# Side-chain swaps in a nanobody against UPF0125 protein H0T80_00200

Target, from a Betaproteobacteria bacterium: MIAETLAATVAYAAPGIEELVAVTLPVNATVGQAVAKSGLVERLKLHDQELEVAIFGQRARLDTPLANGDRIELTRALLADPKDVRRARARRSG

Starting nanobody: EVQLQASGGGLVQAGGSLRLSCAASGSNVFSGTAAWYRQSPGKERELVAKSLAGITKYADSVKGRFTISNDAAKNTVDLQMNSLKPEDTAVYYCNAGPPDRISFRPTPDDVWGQGTQVTVSS

A model of the two together, with the target as the first chain:
Amino acid sequence: MIAETLAATVAYAAPGIEELVAVTLPVNATVGQAVAKSGLVERLKLHDQELEVAIFGQRARLDTPLANGDRIELTRALLADPKDVRRARARRSG
Amino acid sequence: EVQLQASGGGLVQAGGSLRLSCAASGSNVFSGTAAWYRQSPGKERELVAKSLAGITKYADSVKGRFTISNDAAKNTVDLQMNSLKPEDTAVYYCNAGPPDRISFRPTPDDVWGQGTQVTVSS
């Protein structure tokens, strides 16, 4: 018999809140499907938030295929601080 | 450049049904988030339905009557509208969110289609 599933974890962390949910998905599953299966958006009532998605600290697309053992990280998207934007532009100037 | 084209609007009697479709020009734009919004004259644009990989949110006024669906093979997102009421009359706009974020509110990076008029007569 051939197993056609993968295991992933979906994590959400904010001040005072740390949640980690394990999910089992088909082998062709994506990041977005793992987030949906985790139920975290509904359970933690995150509908009014903007969340960024990453795998091991690298921003990921919702359609990114998962590998077994992937840890998907949900974080609140922060508005860009004007100071940080100016600093980033200075580093890119030639 | 990604462009969205909404179609399927028209005139329909109350109680009837209509199916809107939104096609994207380019890569599978709706692999992240896809949404339909509507705007009646004199009102703010409001969310009708949003989908992210199986997480759906509907306006309370359309729950049970409207269904959003994504067809990755056709690169489209559809809105099936049943049991239509005159208050559903509006211009309907499709929307695609950036693929690296989860948001149930519009962002500056969203892509919008041109509207399609839906008119529901009594």

The target site combined a helical face, including Val35, Ala36 and Val41, with strand residues Leu51 to Val53 and a loop spanning Arg59 to Asp63. Numbering is sequential along each chain and follows no antibody scheme, and residues are the binder's unless assigned to the target. All structures and binding effects were computed rather than measured, and may be mistaken.

## Pro98→Lys and Pro99→Gly

In CDR3, Pro98 had no stable partner, while Pro99 lay against target Arg61 and formed a backbone hydrogen bond with target Leu62. The lysine and glycine pair improved predicted binding and was carried forward. Gly99 kept that bond and Lys98 added a backbone hydrogen bond to target Arg61, perhaps because removing the prolines freed the loop.

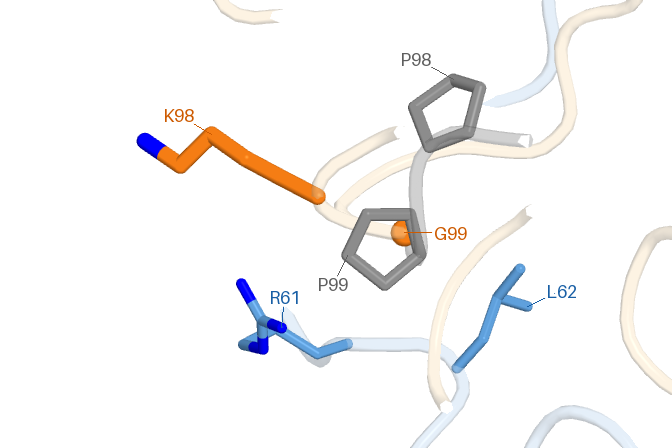
Pro98→Lys and Pro99→Gly beside target Arg61 and Leu62, with old side chains gray, new ones orange and target residues blue. Dashes in these pictures mark polar contacts in a single prediction; only those that persist from model to model count as bonds in the text.

## Arg101→Met and Ser103→Leu

Arg101 sat near the similarly charged target Arg59, and Ser103 hydrogen-bonded to target Glu50. With methionine and leucine, predicted binding weakened sharply. No reliable pose emerged, but hydrophobic side chains may suit this charged patch poorly.

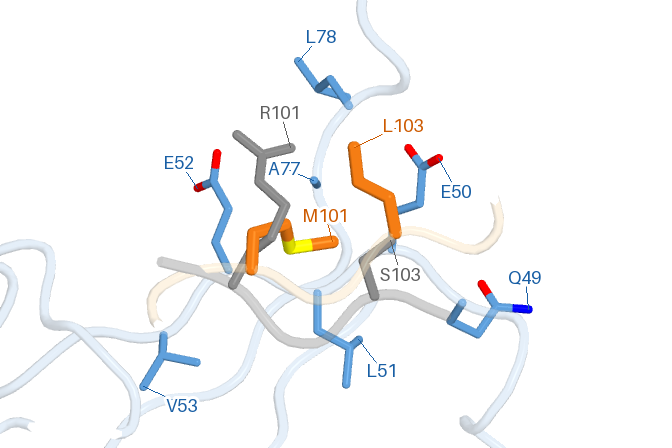
Arg101→Met and Ser103→Leu near target Glu50 and Glu52.

## Ile102→Phe and Ser103→Asn

Ile102 nestled among target Val35, Leu51, Val53, Leu62 and Leu74, beside Ser103's bond to target Glu50. In silico, this candidate's affinity fell far below that of the best design so far. Its placement was uncertain; the phenyl ring may have been too large for the pocket.

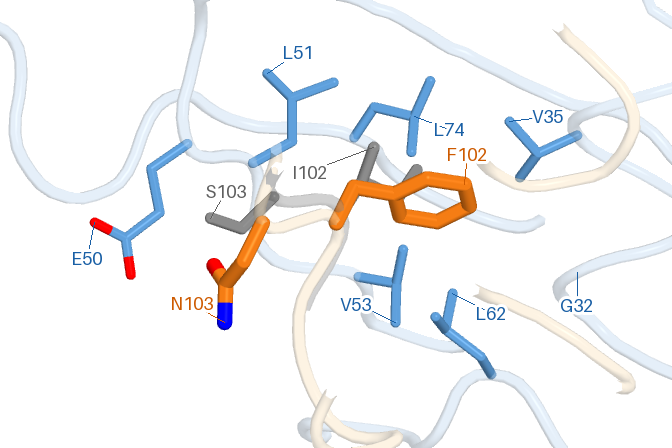
Ile102→Phe and Ser103→Asn among target Val35, Glu50, Leu51 and Leu62.

## Thr56→Gly and Phe104→Met

Thr56 in CDR2 grazed target His47, against which Phe104 rested. Swapping both was predicted to worsen binding. Met104 kept the histidine contact, but Ala53 and Ile55 lost contacts with the helical face, possibly because glycine loosened CDR2.

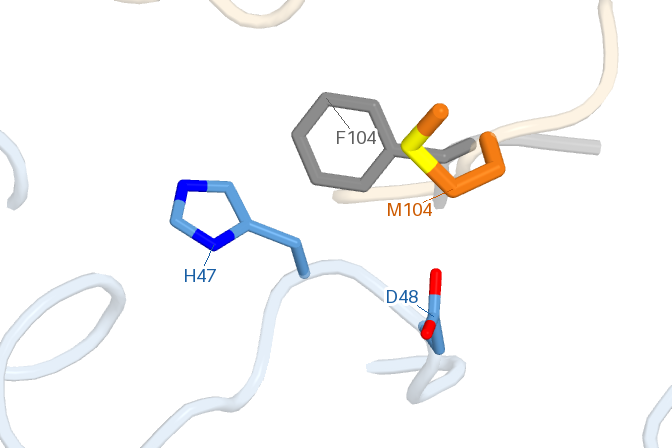
Phe104→Met beside target His47 and Asp48.

## Ala53→Phe and Lys98→Pro

Ala53 touched target Gly32, and Lys98 had its backbone bond to target Arg61. With phenylalanine and proline, modelled binding held steady, and neither swap was kept. Phe53 additionally reached target Gln33, while Pro98 lost the bond, so a gain and a loss may have cancelled.

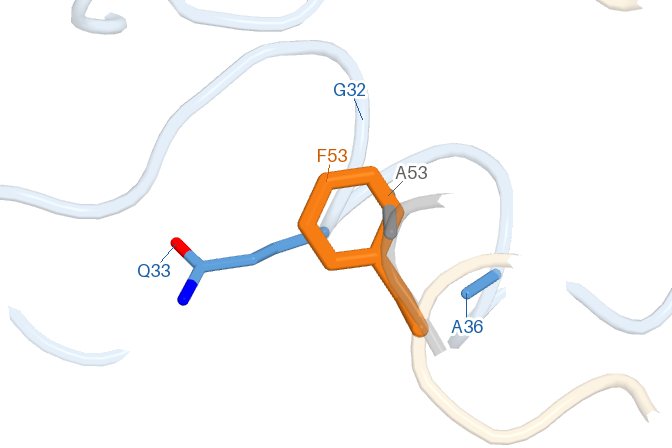
Ala53→Phe beside target Gly32, Gln33 and Ala36.

## Gly99→Arg and Arg105→Leu

Gly99 bonded to the backbone of target Leu62, and Arg105 formed a salt bridge with target Glu50. Computed affinity declined steeply for this candidate. Arg99 preserved the backbone bond but approached target Arg61, and Leu105 lost the bridge, suggesting two electrostatic penalties.

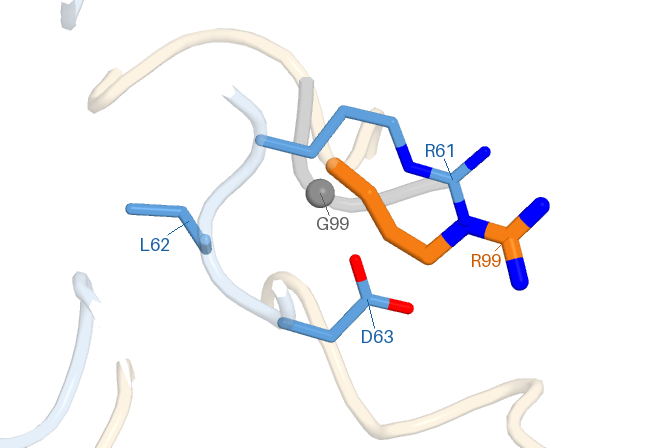
Gly99→Arg near target Arg61, Leu62 and Asp63.

## Ala53→Phe and Asp100→Asn

Ala53 still touched target Gly32, while Asp100 only brushed target Ala60 and Arg61. This pairing improved predicted binding and became the best design so far. In a shifted pose, Phe53 lay against target Gly32, Val35, Ala36, Val41 and Leu62. Asn100 hydrogen-bonded to target Arg59 and the backbones of target Val53 and Ala60. Unlike aspartate, asparagine's side chain can donate hydrogen bonds, which may have supported a pose that seated the ring more fully.

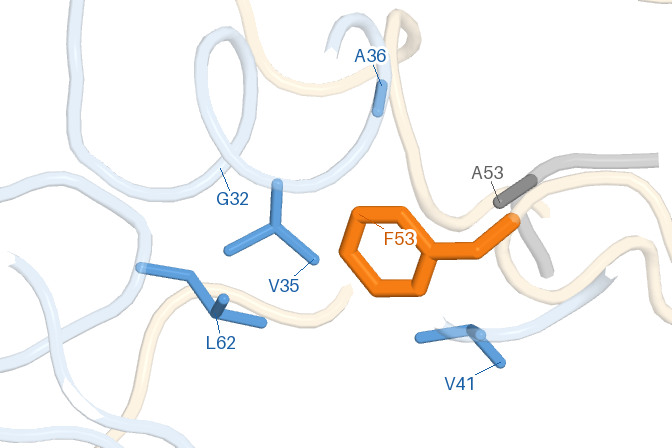
Ala53→Phe among target Val35, Val41 and Leu62, with the old binder laid onto the new pose.

## Thr33→Ile and Leu52→Phe

Thr33 in CDR1 skimmed target Leu62, and Leu52 in CDR2 scarcely reached target Val41. With isoleucine and phenylalanine, predicted binding improved, and both were retained. Ile33 remained peripheral, whereas Phe52 met target Val41 and His47, and Phe104 lost its contact with that histidine. The new ring's reach was the likelier contribution, although it was not tested alone.

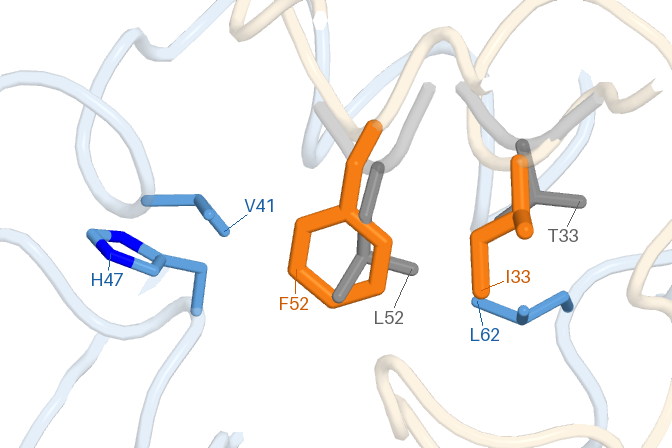
Thr33→Ile and Leu52→Phe near target Val41, His47 and Leu62.

## Phe30→Leu and Ser31→Gly

In CDR1, Phe30 had no lasting contact, and Ser31 leaned on target Gln33. In silico, affinity was on par with the best design so far, which stayed in place. Leu30 found no partner and Gly31 only grazed the helix, suggesting that these side chains contributed little.

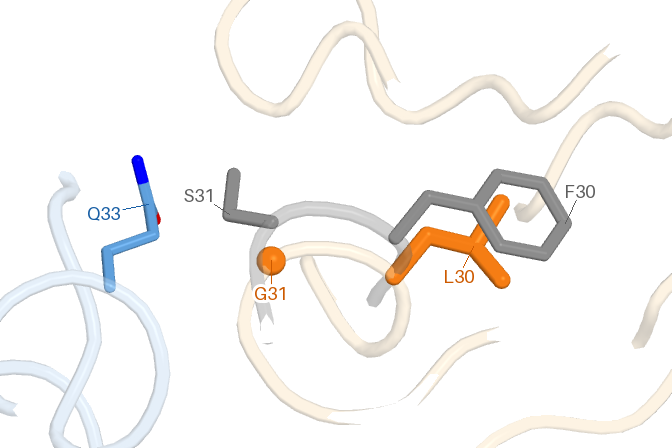
Phe30→Leu and Ser31→Gly near target Gln33.

## Lys98→Pro and Asn100→Asp

Lys98 now bonded to the backbones of target Leu62 and Asp63, and Asn100 to those of target Val53 and Ala60. Reverting both was predicted to worsen binding greatly. The pose moved and those bonds disappeared; a salt bridge from Asp100 to target Arg59 apparently could not compensate.

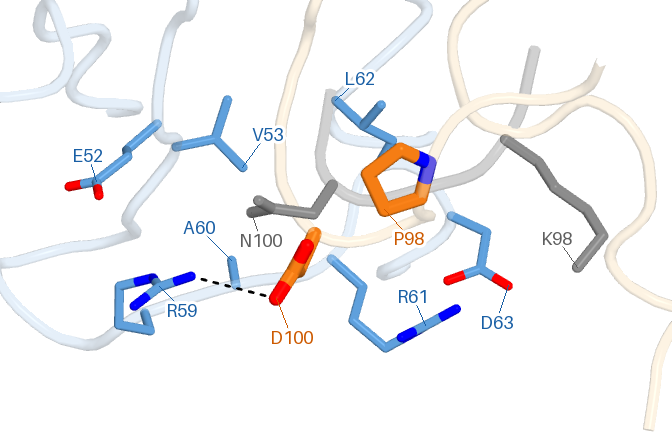
Lys98→Pro and Asn100→Asp beside target Val53 and Arg59 to Asp63.

## Phe30→Leu and Lys98→Pro

Phe30 made no steady contact, whereas Lys98 paired with target Leu62 and Asp63. With leucine and proline, modelled binding weakened severely, leaving no dependable pose. Because Leu30 had been tolerated earlier, the likelier cause was proline, which lacks a backbone amide hydrogen to donate.

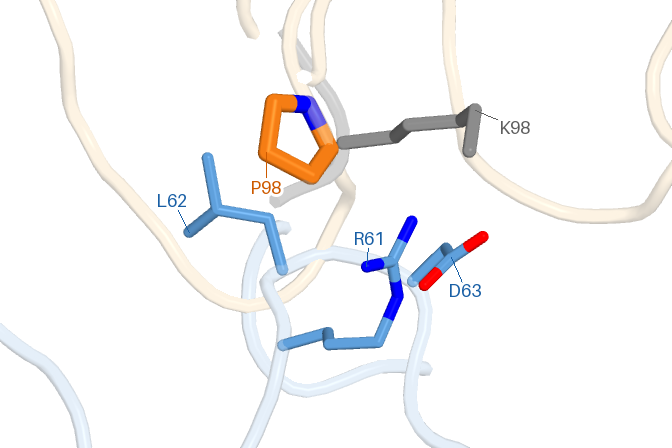
Lys98→Pro near target Leu62 and Asp63, with the candidate laid onto the earlier design's pose.

## Gly99→Pro and Ile102→Leu

Gly99 paired with target Leu62, while Ile102 occupied the hydrophobic pocket and bonded to target Leu51's backbone. Computed affinity dropped far below that of the best design so far. No trustworthy pose showed why, though a stiffer loop or altered side-chain branching could have spoiled the fit.

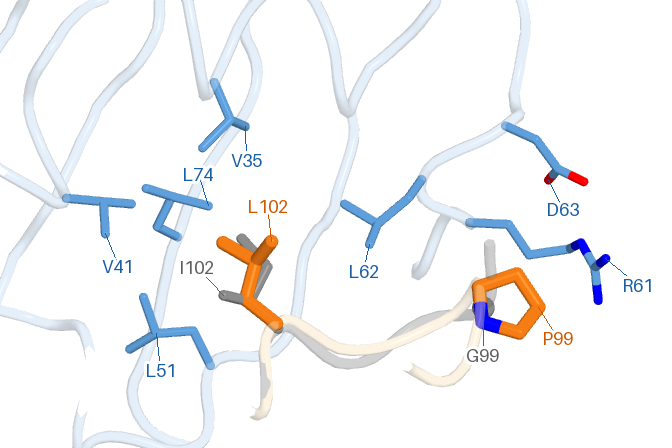
Gly99→Pro and Ile102→Leu among target Val35, Leu51 and Leu62.

## Asn28→His and Phe53→Ala

Asn28 in CDR1 touched target Gln33, and Phe53 spanned the helical face and target Leu62. These swaps made predicted binding much worse. His28 lost contact, Ala53 reached only target Ala36, and CDR3 shed hydrogen bonds, suggesting that the ring also steadied the neighboring loop.

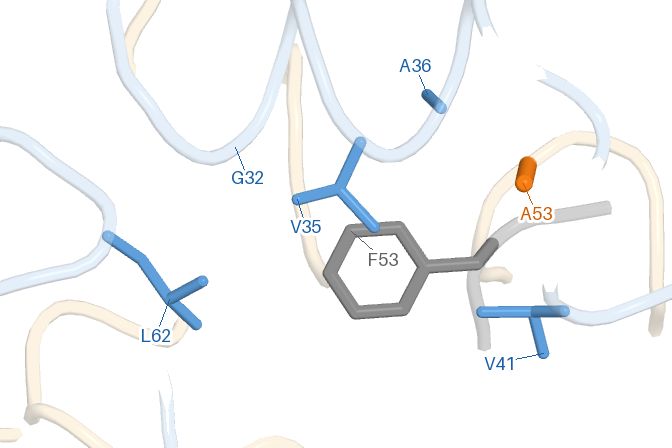
Phe53→Ala among target Val35, Ala36, Val41 and Leu62.

## Ser27→Asp and Ile55→Val

Ser27 in CDR1 brushed target Asp63, while Ile55 rested on target Glu42 and His47. With aspartate and valine, predicted binding weakened. The shorter Val55 lost the histidine, and Asp27 had no partner, perhaps repelled by target Asp63. Lys98 also lost its backbone pairing with target Leu62 and Asp63.

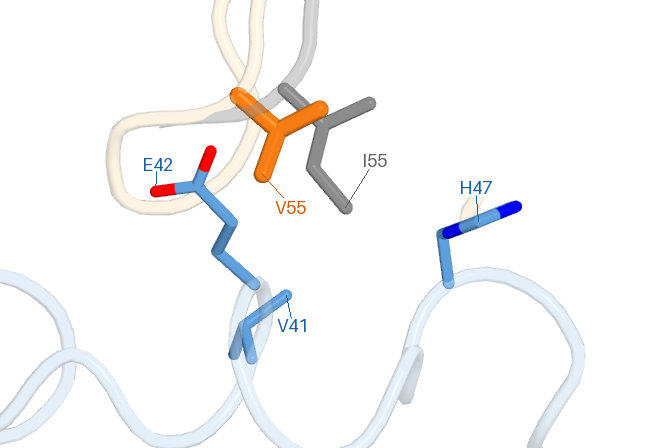
Ile55→Val beside target Val41, Glu42 and His47.

## Asn28→Gly and Gly99→Lys

Asn28 met target Gln33, and Gly99 bonded to target Leu62. In silico, the candidate's affinity declined sharply. Gly28 lost contact, while Lys99 kept the bond and pressed against target Arg61. Accommodating that long, positive side chain may explain the shifted pose, in which Phe52 left target Val41 and His47.

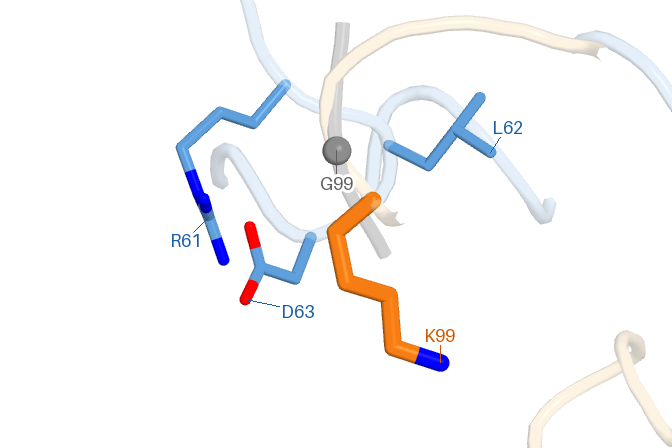
Gly99→Lys beside target Arg61, Leu62 and Asp63.

## Gly99→Trp and Arg101→Trp

Gly99 held target Leu62 through its backbone, while Arg101 now formed a salt bridge with target Glu52 and touched target Ala77. Two tryptophans were predicted to impair binding severely. No convincing pose remained, plausibly reflecting both added bulk and lost charge pairing.

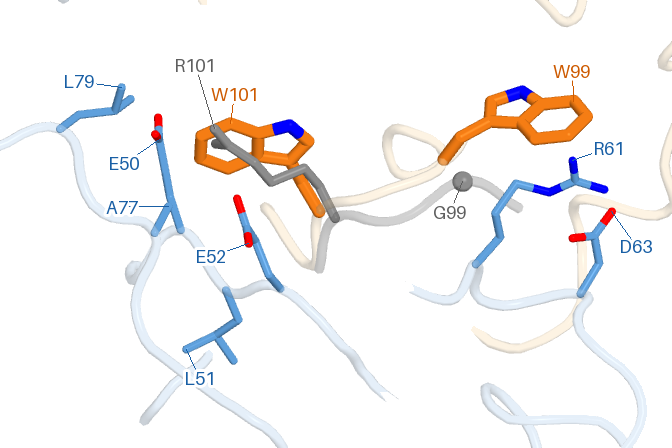
Gly99→Trp and Arg101→Trp near target Glu52, Arg61 and Ala77.

## Phe53→Tyr and Gly97→Asn

Phe53 covered the patch around target Val35 and Val41, and Gly97 lightly touched target Leu62. With tyrosine and asparagine, modelled binding weakened greatly, and the binder could not be placed reliably. Burying a hydroxyl or crowding the base of CDR3 could each have been responsible.

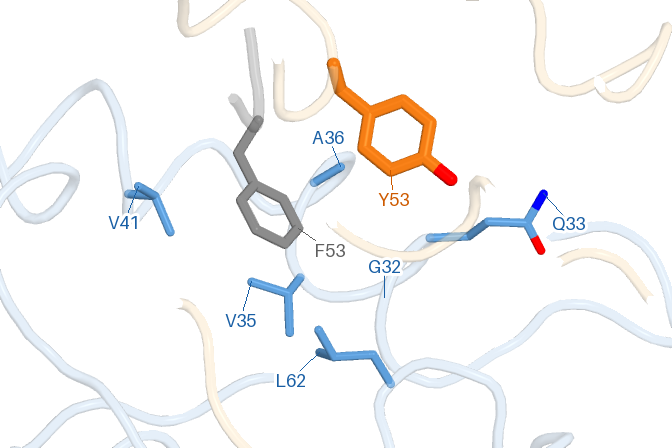
Phe53→Tyr among target Val35, Ala36, Val41 and Leu62.

## Phe53→Pro and Lys98→Pro

Phe53 engaged the helical face, and Lys98 the backbones of target Leu62 and Asp63. The double-proline candidate's computed affinity fell far short of the best design so far. In an altered pose, Pro53 reached only target Gln33 and Pro98 had no stable partner, so two anchors were probably lost together.

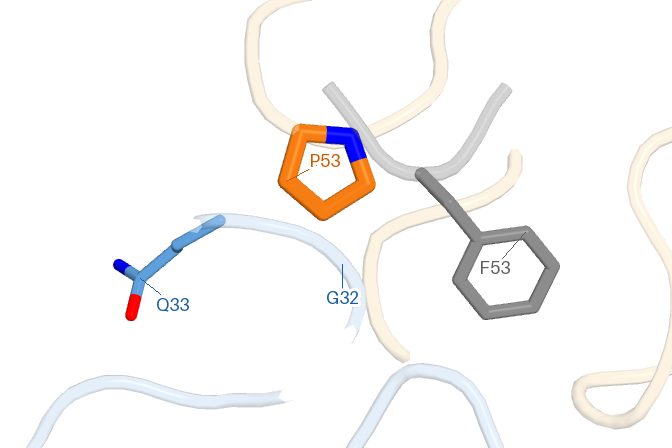
Phe53→Pro beside target Gly32 and Gln33, with the old binder laid onto the new pose.

## The resulting design and the target's preferences

The best design overall carried Thr33→Ile, Leu52→Phe, Ala53→Phe, Pro98→Lys, Pro99→Gly and Asp100→Asn. It was predicted to bind far better than the start, with a confidently modelled interface.

Final nanobody: EVQLQASGGGLVQAGGSLRLSCAASGSNVFSGIAAWYRQSPGKERELVAKSFFGITKYADSVKGRFTISNDAAKNTVDLQMNSLKPEDTAVYYCNAGKGNRISFRPTPDDVWGQGTQVTVSS

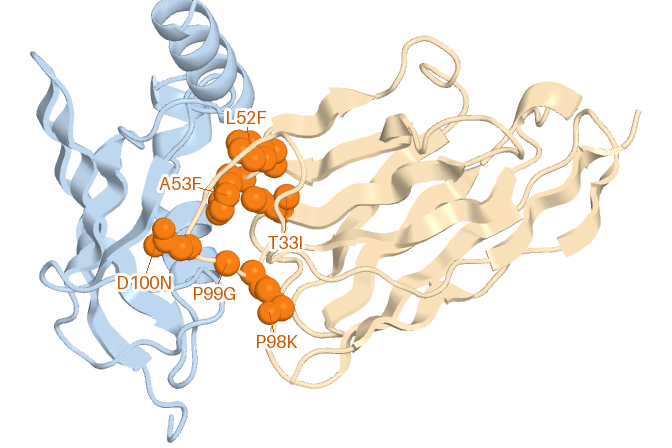
The final complex, with the target pale blue, the binder pale orange and side chains that differ from the start as orange spheres.

The predictions favored hydrophobic coverage from CDR2: Phe53 between the target's helical face and its Leu62, Phe52 against target Val41 and His47, and Ile55 alongside. In CDR3 they favored backbone pairing through Lys98, a small Gly99, a hydrogen-donating Asn100 and a pocket-filling Ile102, with positive Arg101 and polar Ser103 facing target Glu52 and Glu50, respectively.

They disfavored proline at binder position 98, bulky or positive side chains at 99, a return to aspartate at 100, hydrophobic replacements at 101 and 103, reshaping Ile102, and shrinking Phe53 or adding a hydroxyl to it. Because every candidate carried two swaps, these preferences for individual positions remain inferences.